# Designing an antibody Fv against ribosomal protein bS6

The target is bacterial small ribosomal subunit protein bS6: MKAYECMVLVDPTFNEADVEKIIVKVEEQIQKSGNVLDTTNRWGKRKLSYEIKKVNEAYYVLFNYKANTQFNVELDKSLKFTNGVLRHMIIASYVEKKKAPAKAMQAM

The starting Fv, with heavy (HC) and light (LC) chains each numbered sequentially: VH: QVQLLESGAVLARPGTSVKISCKASGFSYKFNFTHWVKQRPGQGLEWIGGNLPEMGIAMYDPKFQGRVTITADTSTSTVFMELSSLRSEDTAVYYCARRDSYYQPYWGQGTLVTVSS VL: DIQMTQSPSSLSASVGDRVTITCKASQDITDYVSWYQQKPEKAPKSLIYYADVLSDGVPSRFSGSGSGTDYTLTISSLQPEDFATYYCLQNLNLQYTFGGGTKVEIK

Here is the predicted structure of the unmutated complex.
Amino acid sequence: MKAYECMVLVDPTFNEADVEKIIVKVEEQIQKSGNVLDTTNRWGKRKLSYEIKKVNEAYYVLFNYKANTQFNVELDKSLKFTNGVLRHMIIASYVEKKKAPAKAMQAM
Amino acid sequence: QVQLLESGAVLARPGTSVKISCKASGFSYKFNFTHWVKQRPGQGLEWIGGNLPEMGIAMYDPKFQGRVTITADTSTSTVFMELSSLRSEDTAVYYCARRDSYYQPYWGQGTLVTVSS
Amino acid sequence: DIQMTQSPSSLSASVGDRVTITCKASQDITDYVSWYQQKPEKAPKSLIYYADVLSDGVPSRFSGSGSGTDYTLTISSLQPEDFATYYCLQNLNLQYTFGGGTKVEIK
């Protein structure tokens, strides 16, 4: 298993309860597949660098988890078909550092 | 060589805008956040915001929300920070910072912005 | 937002001293703290991340410890090049926050 980060941008017009449903769905999908969910970081509603589908804001959520590559194919497909997900990105966490923490993409 | 190179010092009038750049050189393909950090003369470090251009993601400290815009030109591997409605307290050194795909940290050399009437 | 209270704001020490700097977070930050060193007119240098992981090239006399809300940077035997200002940073949540800094001066 390898470490991954998944950033999900959710439609800013969704209320917090509907955003939470999306988050829980992703968490359950990770956990039910025998993977390891390390953290879920709810960044809240934040400004975008540029417009996506005519909006300038999104709810940001970062998931850190360990999985095999096949699971990422399934998660990618699931997110593409989830109503309210504007964009997502899955990247492998830092490869050569054993101690790279969760949230590696946001690190300073 | 791997580095972050910031644009040169700026002298600006109150009420105007400044746009400074941070060019990433020698980084392999990876899209880690680029952060901006402010330091007033003789003062501590203060986080301004950051972005991940490939996702369209930007985040800002509320104290700067509405006056700061962080953008990028991915074709030149350059991130920009624009600060508008300049005030005397915006006189500071502005650093960009990021990590590479091996989690190695890099800082720009800093850009001095001086706001004077 | 998460506040970081760093202490002391300054200290005087001699070469060879053990130096301890603390940061207290306003909430549990689950080891998402980094430490930076800054010398005058230089960019900050990353020392430690994730509470206790040394950045590459940082001397082993630097160490980090702590958990929950309380975190510590320790220099086991202060060297002449260690006279600098030190900052903690919480990076658990959006809106990162630095501690106020600790200036380490020669006694």

All structures and binding effects here come from computation rather than measurement.

## 1. HC 33 and LC 50

Is the variant with HC phenylalanine 33 to leucine and LC tyrosine 50 to isoleucine predicted to out-bind the starting design?

Result: No, it ties, so the start remains the running best. In CDR-H1, HC Phe33 packs against target Trp43 and Gln106, while LC Tyr50 in CDR-L2 meets target Pro101. Neither replacement makes steady contact and the pose shifts, so these rings seem dispensable here.

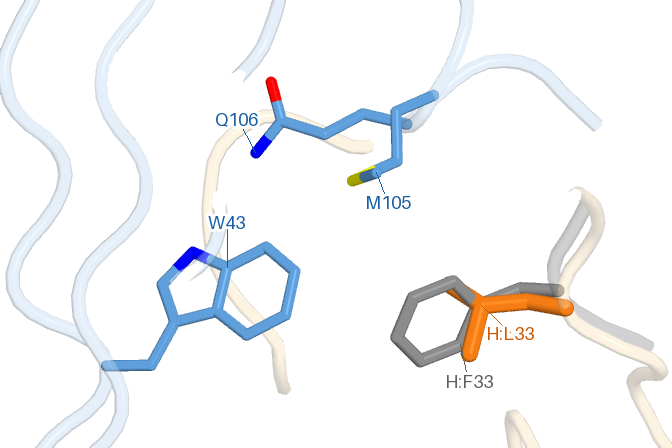
HC phenylalanine 33 to leucine near target Trp43, Met105 and Gln106, with the old side chain gray, the new orange and the target blue. Only one of the repeated predictions is pictured each time, with dashes for its possible hydrogen bonds; a bond that most other predictions lack is treated as absent in the text.

## 2. HC 58 and 102

Would ordering HC alanine 58 to threonine with HC tyrosine 102 to arginine give me a better predicted binder?

Result: No, a worse one. HC Ala58 rests against target Ser49, and HC Tyr102 against target Tyr94 and Glu96. The variant has no reliable pose, so the cause is unclear.

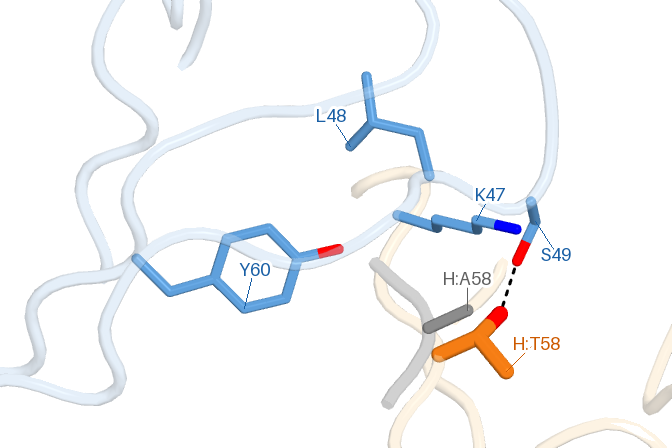
HC alanine 58 to threonine near target Leu48, Ser49 and Tyr60.

## 3. HC 101 and LC 94

Does the variant with HC serine 101 to leucine and LC leucine 94 to glutamate retain less predicted affinity?

Result: Yes, it retains less. HC Ser101 only grazes the target, whereas LC Leu94 in CDR-L3 packs against target Trp43. A charge may suit that aromatic surface poorly, but the pose is too uncertain to tell.

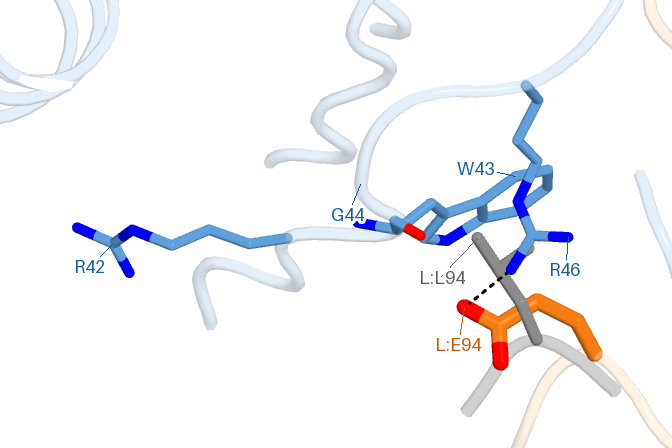
LC leucine 94 to glutamate near target Arg42, Trp43 and Arg46.

## 4. HC 51 and 102

Is the variant with HC asparagine 51 to isoleucine and HC tyrosine 102 to asparagine predicted to bind more tightly or loosely?

Result: Neither; it roughly matches the running best. HC Ile51 gains only a faint touch on target Ser49. HC Asn102 gives up the packing against target Tyr94 and Glu96, suggesting this CDR-H3 ring is not essential.

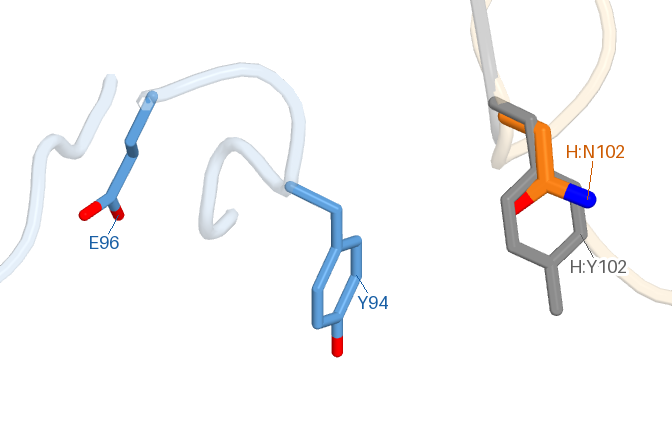
HC tyrosine 102 to asparagine near target Tyr94 and Glu96.

## 5. HC 33 and 99, LC 91

Can HC phenylalanine 33 to asparagine, HC arginine 99 to lysine and LC asparagine 91 to arginine together beat the running best in predicted binding?

Result: No, they tie. In a shifted pose, HC Asn33 loses steady contact and HC Lys99 lets go of Ala107 and Met108 in the target's tail. LC Arg91 now lies against target Gln106 and Ala107, perhaps compensating.

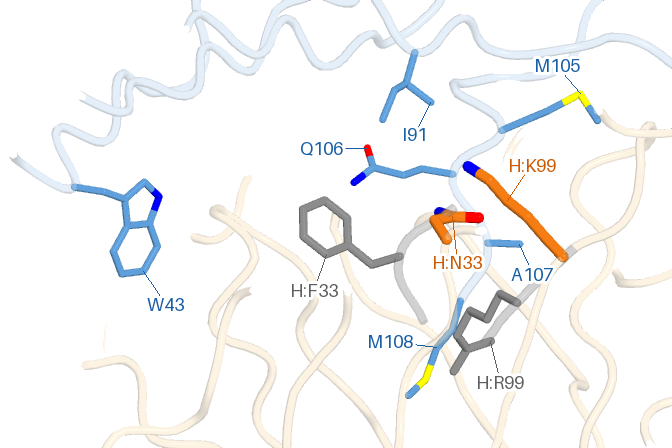
HC arginine 99 to lysine and phenylalanine 33 to asparagine near target Trp43, Ile91 and Met105 to Met108.

## 6. LC 50 and 92

Would ordering LC tyrosine 50 to glutamine with LC leucine 92 to histidine give me a better predicted binder?

Result: No, a far worse one. The original residues meet target Pro101 and Lys103, respectively, but no dependable pose emerges to explain the drop. Variant 1 tolerates isoleucine at LC 50, so losing the ring alone seems insufficient.

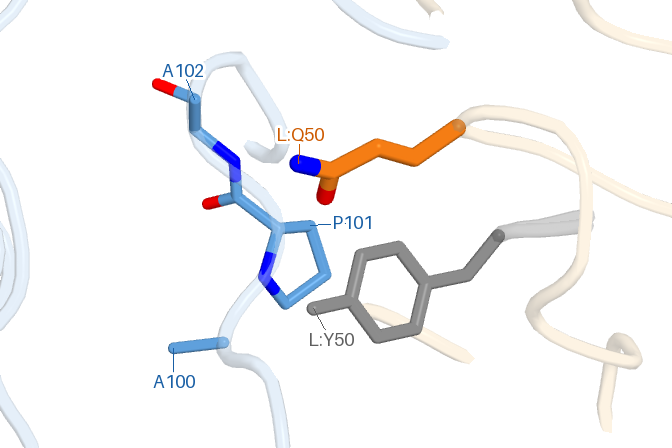
LC tyrosine 50 to glutamine near target Ala100, Pro101 and Ala102.

## 7. HC 56, LC 49 and 54

Does the variant with HC glycine 56 to phenylalanine, LC tyrosine 49 to isoleucine and LC leucine 54 to phenylalanine retain less predicted affinity?

Result: No, it retains about the same. In CDR-H2, HC Phe56 keeps glycine's backbone hydrogen bond with target Ser49 and adds packing against target Leu48, Tyr50 and Arg87. LC Ile49 trades target Pro101 for Ala104 and Ala107, and LC Phe54 makes no steady contact. The pose shifts and several hydrogen bonds disappear, possibly cancelling the gains.

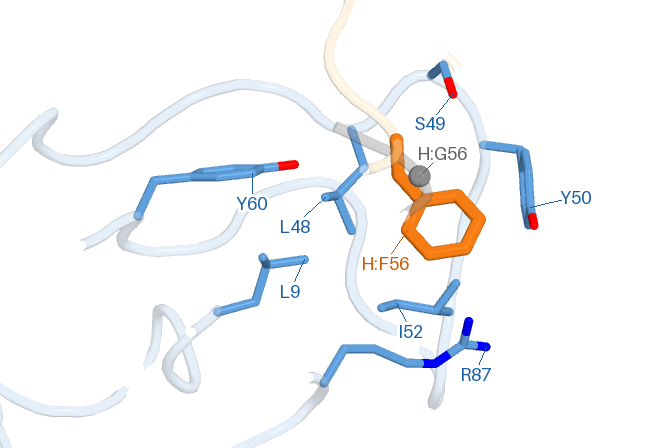
HC glycine 56 to phenylalanine near target Leu48, Ser49, Tyr50 and Arg87.

## 8. HC 33 and 56, LC 53

With HC phenylalanine 33 to methionine, HC glycine 56 to asparagine and LC valine 53 to glutamine, is predicted binding tighter or looser?

Result: Looser. HC Asn56 may be too polar for the nearby target Leu48 and Ile52, but with three mutations and no trustworthy pose, that is a guess.

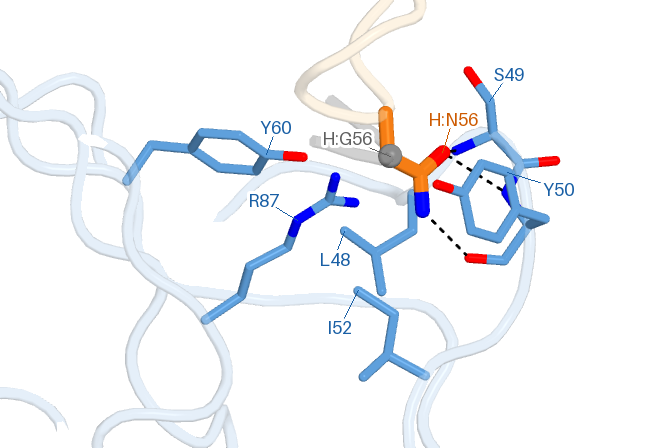
HC glycine 56 to asparagine near target Leu48, Tyr50 and Ile52.

## 9. HC 56 and LC 53

Is the variant with HC glycine 56 to alanine and LC valine 53 to asparagine predicted to out-bind the running best?

Result: Yes, and it becomes the running best. The pose shifts, and HC Ala56 nestles against target Leu48, Tyr50 and Ile52 while its backbone hydrogen-bonds to target Ser49 and Tyr60. LC Asn53 merely brushes target Lys97, and HC Arg99 releases target Met108. Burying a methyl group in the nonpolar loop plausibly helps, though neither mutation is tested alone.

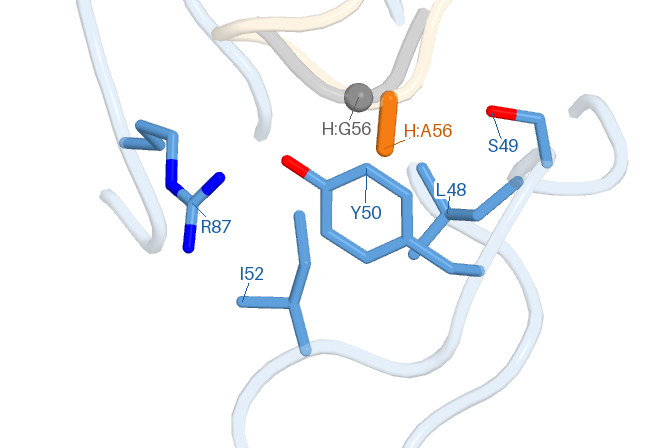
HC glycine 56 to alanine near target Leu48, Ser49, Tyr50 and Ile52.

## 10. HC 32 and 57

Would ordering HC asparagine 32 to glutamate with HC isoleucine 57 to leucine give me a better predicted binder?

Result: Yes, a better one, and both mutations carry forward. HC Leu57 keeps isoleucine's contacts with target Met7 and Tyr60 and adds target Trp43. HC Glu32 loses a faint contact with target Ile91. Leucine branches farther from the backbone, which may fit the target's hydrophobic sheet better, although the pair shares the credit.

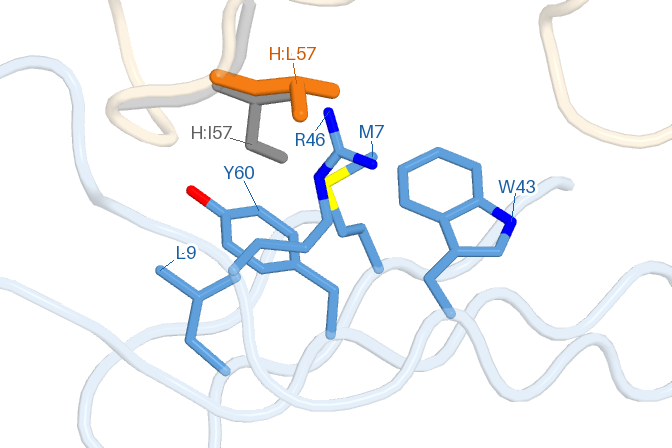
HC isoleucine 57 to leucine near target Met7, Trp43 and Tyr60.

## 11. LC 30 and 94

Does the variant with LC threonine 30 to histidine and LC leucine 94 to proline retain less predicted affinity?

Result: No, it retains about the same, and neither mutation is kept. LC His30 adds a hydrogen bond to the backbone of target Asp38. LC Pro94 covers target Trp43 and Leu62 as leucine does, suggesting that either nonpolar shape serves.

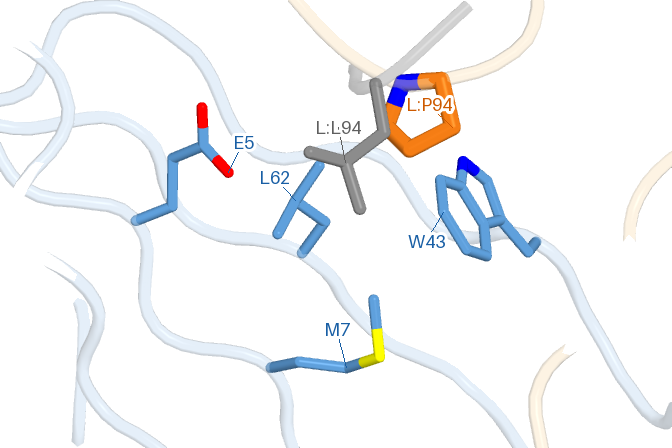
LC leucine 94 to proline near target Trp43 and Leu62.

## 12. HC 33 and 101, LC 92

With HC phenylalanine 33 to tyrosine, HC serine 101 to glutamine and LC leucine 92 to tyrosine, is predicted binding tighter or looser?

Result: Tighter, and all three carry forward. In the running best, HC Phe33 no longer makes steady contact. In a shifted pose, HC Tyr33 hydrogen-bonds to target Glu5 and packs against target Met7, Met105 and Gln106, bridging sheet and tail. HC Gln101 only skims the target, as does LC Tyr92, which gives up leucine's packing on target Thr39 and Asn64. The hydroxyl at HC 33 is a likely contributor, but is not isolated.

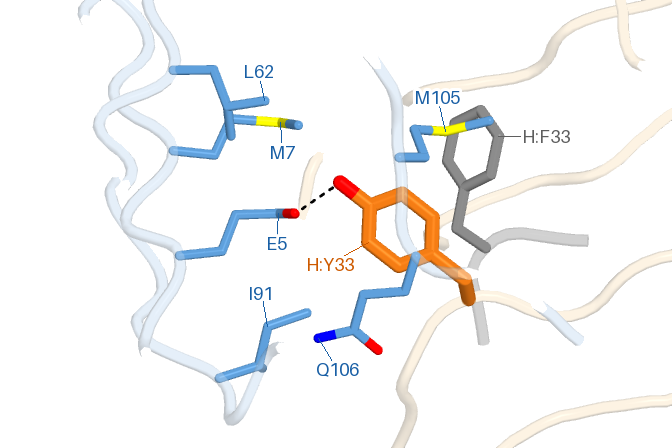
HC phenylalanine 33 to tyrosine near target Glu5, Met7, Met105 and Gln106.

## 13. HC 97, LC 32 and 53

Can HC alanine 97 to valine, LC tyrosine 32 to valine and LC asparagine 53 to glutamate together beat the running best in predicted binding?

Result: No, they fall short. LC Val32 loses tyrosine's packing and hydrogen bond with target Ala102, and HC Val97 loses a light touch on target Met108. LC Glu53 exchanges target Lys97 for a hydrogen bond to target Tyr94. The pose shifts, and a weaker hold on the tail may explain the loss.

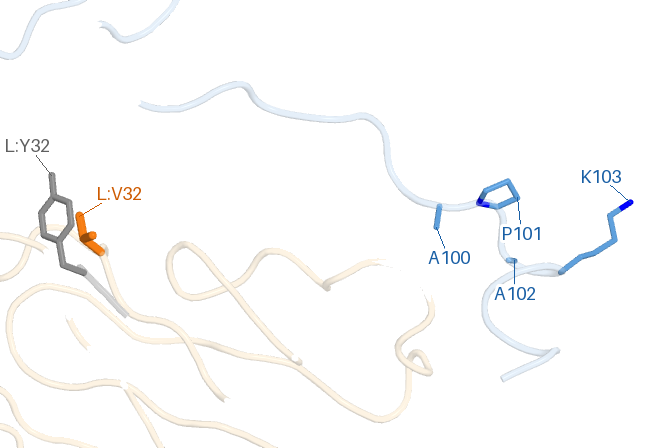
LC tyrosine 32 to valine near target Pro101, Ala102 and Lys103.

## 14. HC 56, LC 31 and 91

Would ordering HC alanine 56 to glycine, LC aspartate 31 to glutamate and LC asparagine 91 to aspartate together give me a better predicted binder?

Result: No, a worse one. HC Gly56 keeps the backbone hydrogen bonds but loses packing on target Leu48 and Tyr50. LC Glu31 no longer grazes target Lys99. LC Asp91 loses asparagine's hydrogen bond to the target Met105 backbone, perhaps because a carboxylate cannot donate one. Any of these could contribute.

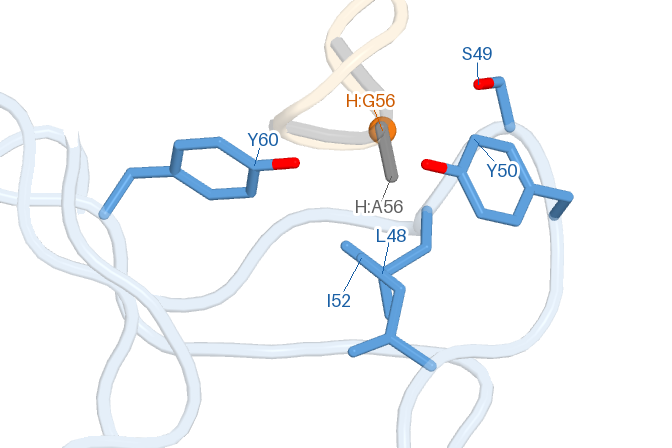
HC alanine 56 to glycine near target Leu48, Ser49 and Tyr50.

## 15. HC 54 and 56

Does the variant with HC glutamate 54 to aspartate and HC alanine 56 to leucine retain less predicted affinity?

Result: Yes, far less. HC Leu56 adds contacts with target Ile52 and Arg87, but the shorter HC Asp54 leaves target Met89, and the backbones of HC 53 and 54 lose their hydrogen bonds to target Tyr50. CDR-H2 may be seated less well. Bulk alone is an incomplete explanation, since variant 7 ties with phenylalanine at HC 56.

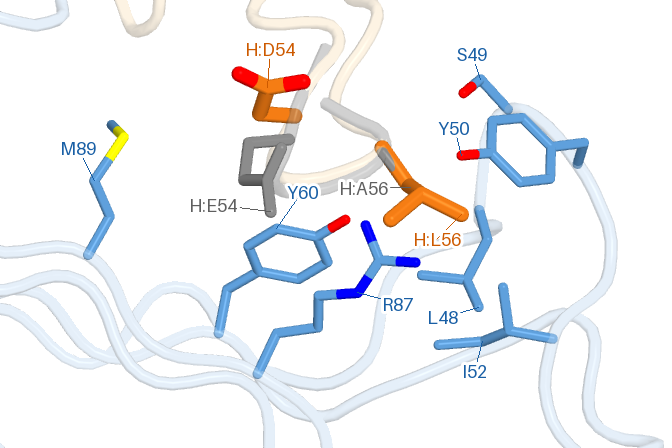
HC glutamate 54 to aspartate and alanine 56 to leucine near target Tyr50, Ile52, Arg87 and Met89.

## What the predictions favor

Variant 12 is the overall best, with a confidently modelled interface and far better predicted binding than the start: VH: QVQLLESGAVLARPGTSVKISCKASGFSYKFEYTHWVKQRPGQGLEWIGGNLPEMALAMYDPKFQGRVTITADTSTSTVFMELSSLRSEDTAVYYCARRDQYYQPYWGQGTLVTVSS VL: DIQMTQSPSSLSASVGDRVTITCKASQDITDYVSWYQQKPEKAPKSLIYYADNLSDGVPSRFSGSGSGTDYTLTISSLQPEDFATYYCLQNYNLQYTFGGGTKVEIK

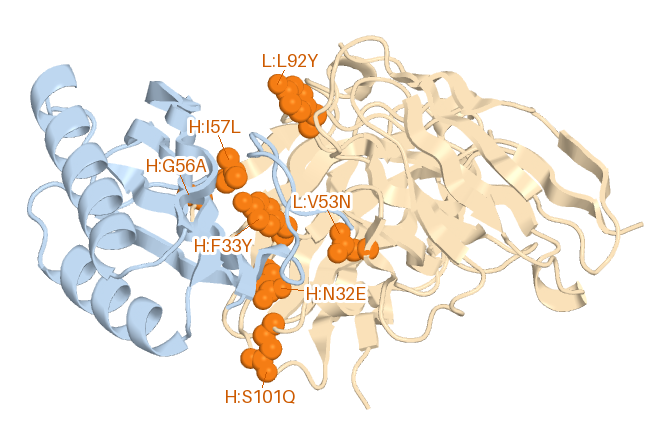
The final complex, with the target pale blue, the binder pale orange and side chains that differ from the start as orange spheres.

The predictions favor a CDR-H2 that covers the target's sheet with hydrophobic side chains. HC Leu52, Met55 and Leu57 together meet target Met7, Leu9, Trp43, Tyr60 and Met89. Small, nonpolar HC Ala56 fits the loop at target Leu48 to Tyr50, and HC Glu54 helps anchor the backbone. HC Tyr33 supplies both a ring and a hydrogen bond to target Glu5, while a nonpolar LC 94 covers target Trp43.

The target's tail is modelled between the two chains. It favors hydrogen-bond donors for its backbone, including HC His35 and Arg99 and LC Tyr32, Asn91 and Tyr96. Hydrophobic framework residues, including HC Val37 and Trp47 and LC Phe98, enclose target Met108.

Avoid shortening HC Glu54, replacing LC Tyr32 with valine, or placing acids at LC 91 or 94, though each caution rests on a variant with several mutations. Extra contacts at HC 56 do not by themselves improve predicted binding, so preserve the surrounding backbone hydrogen bonds when adding packing.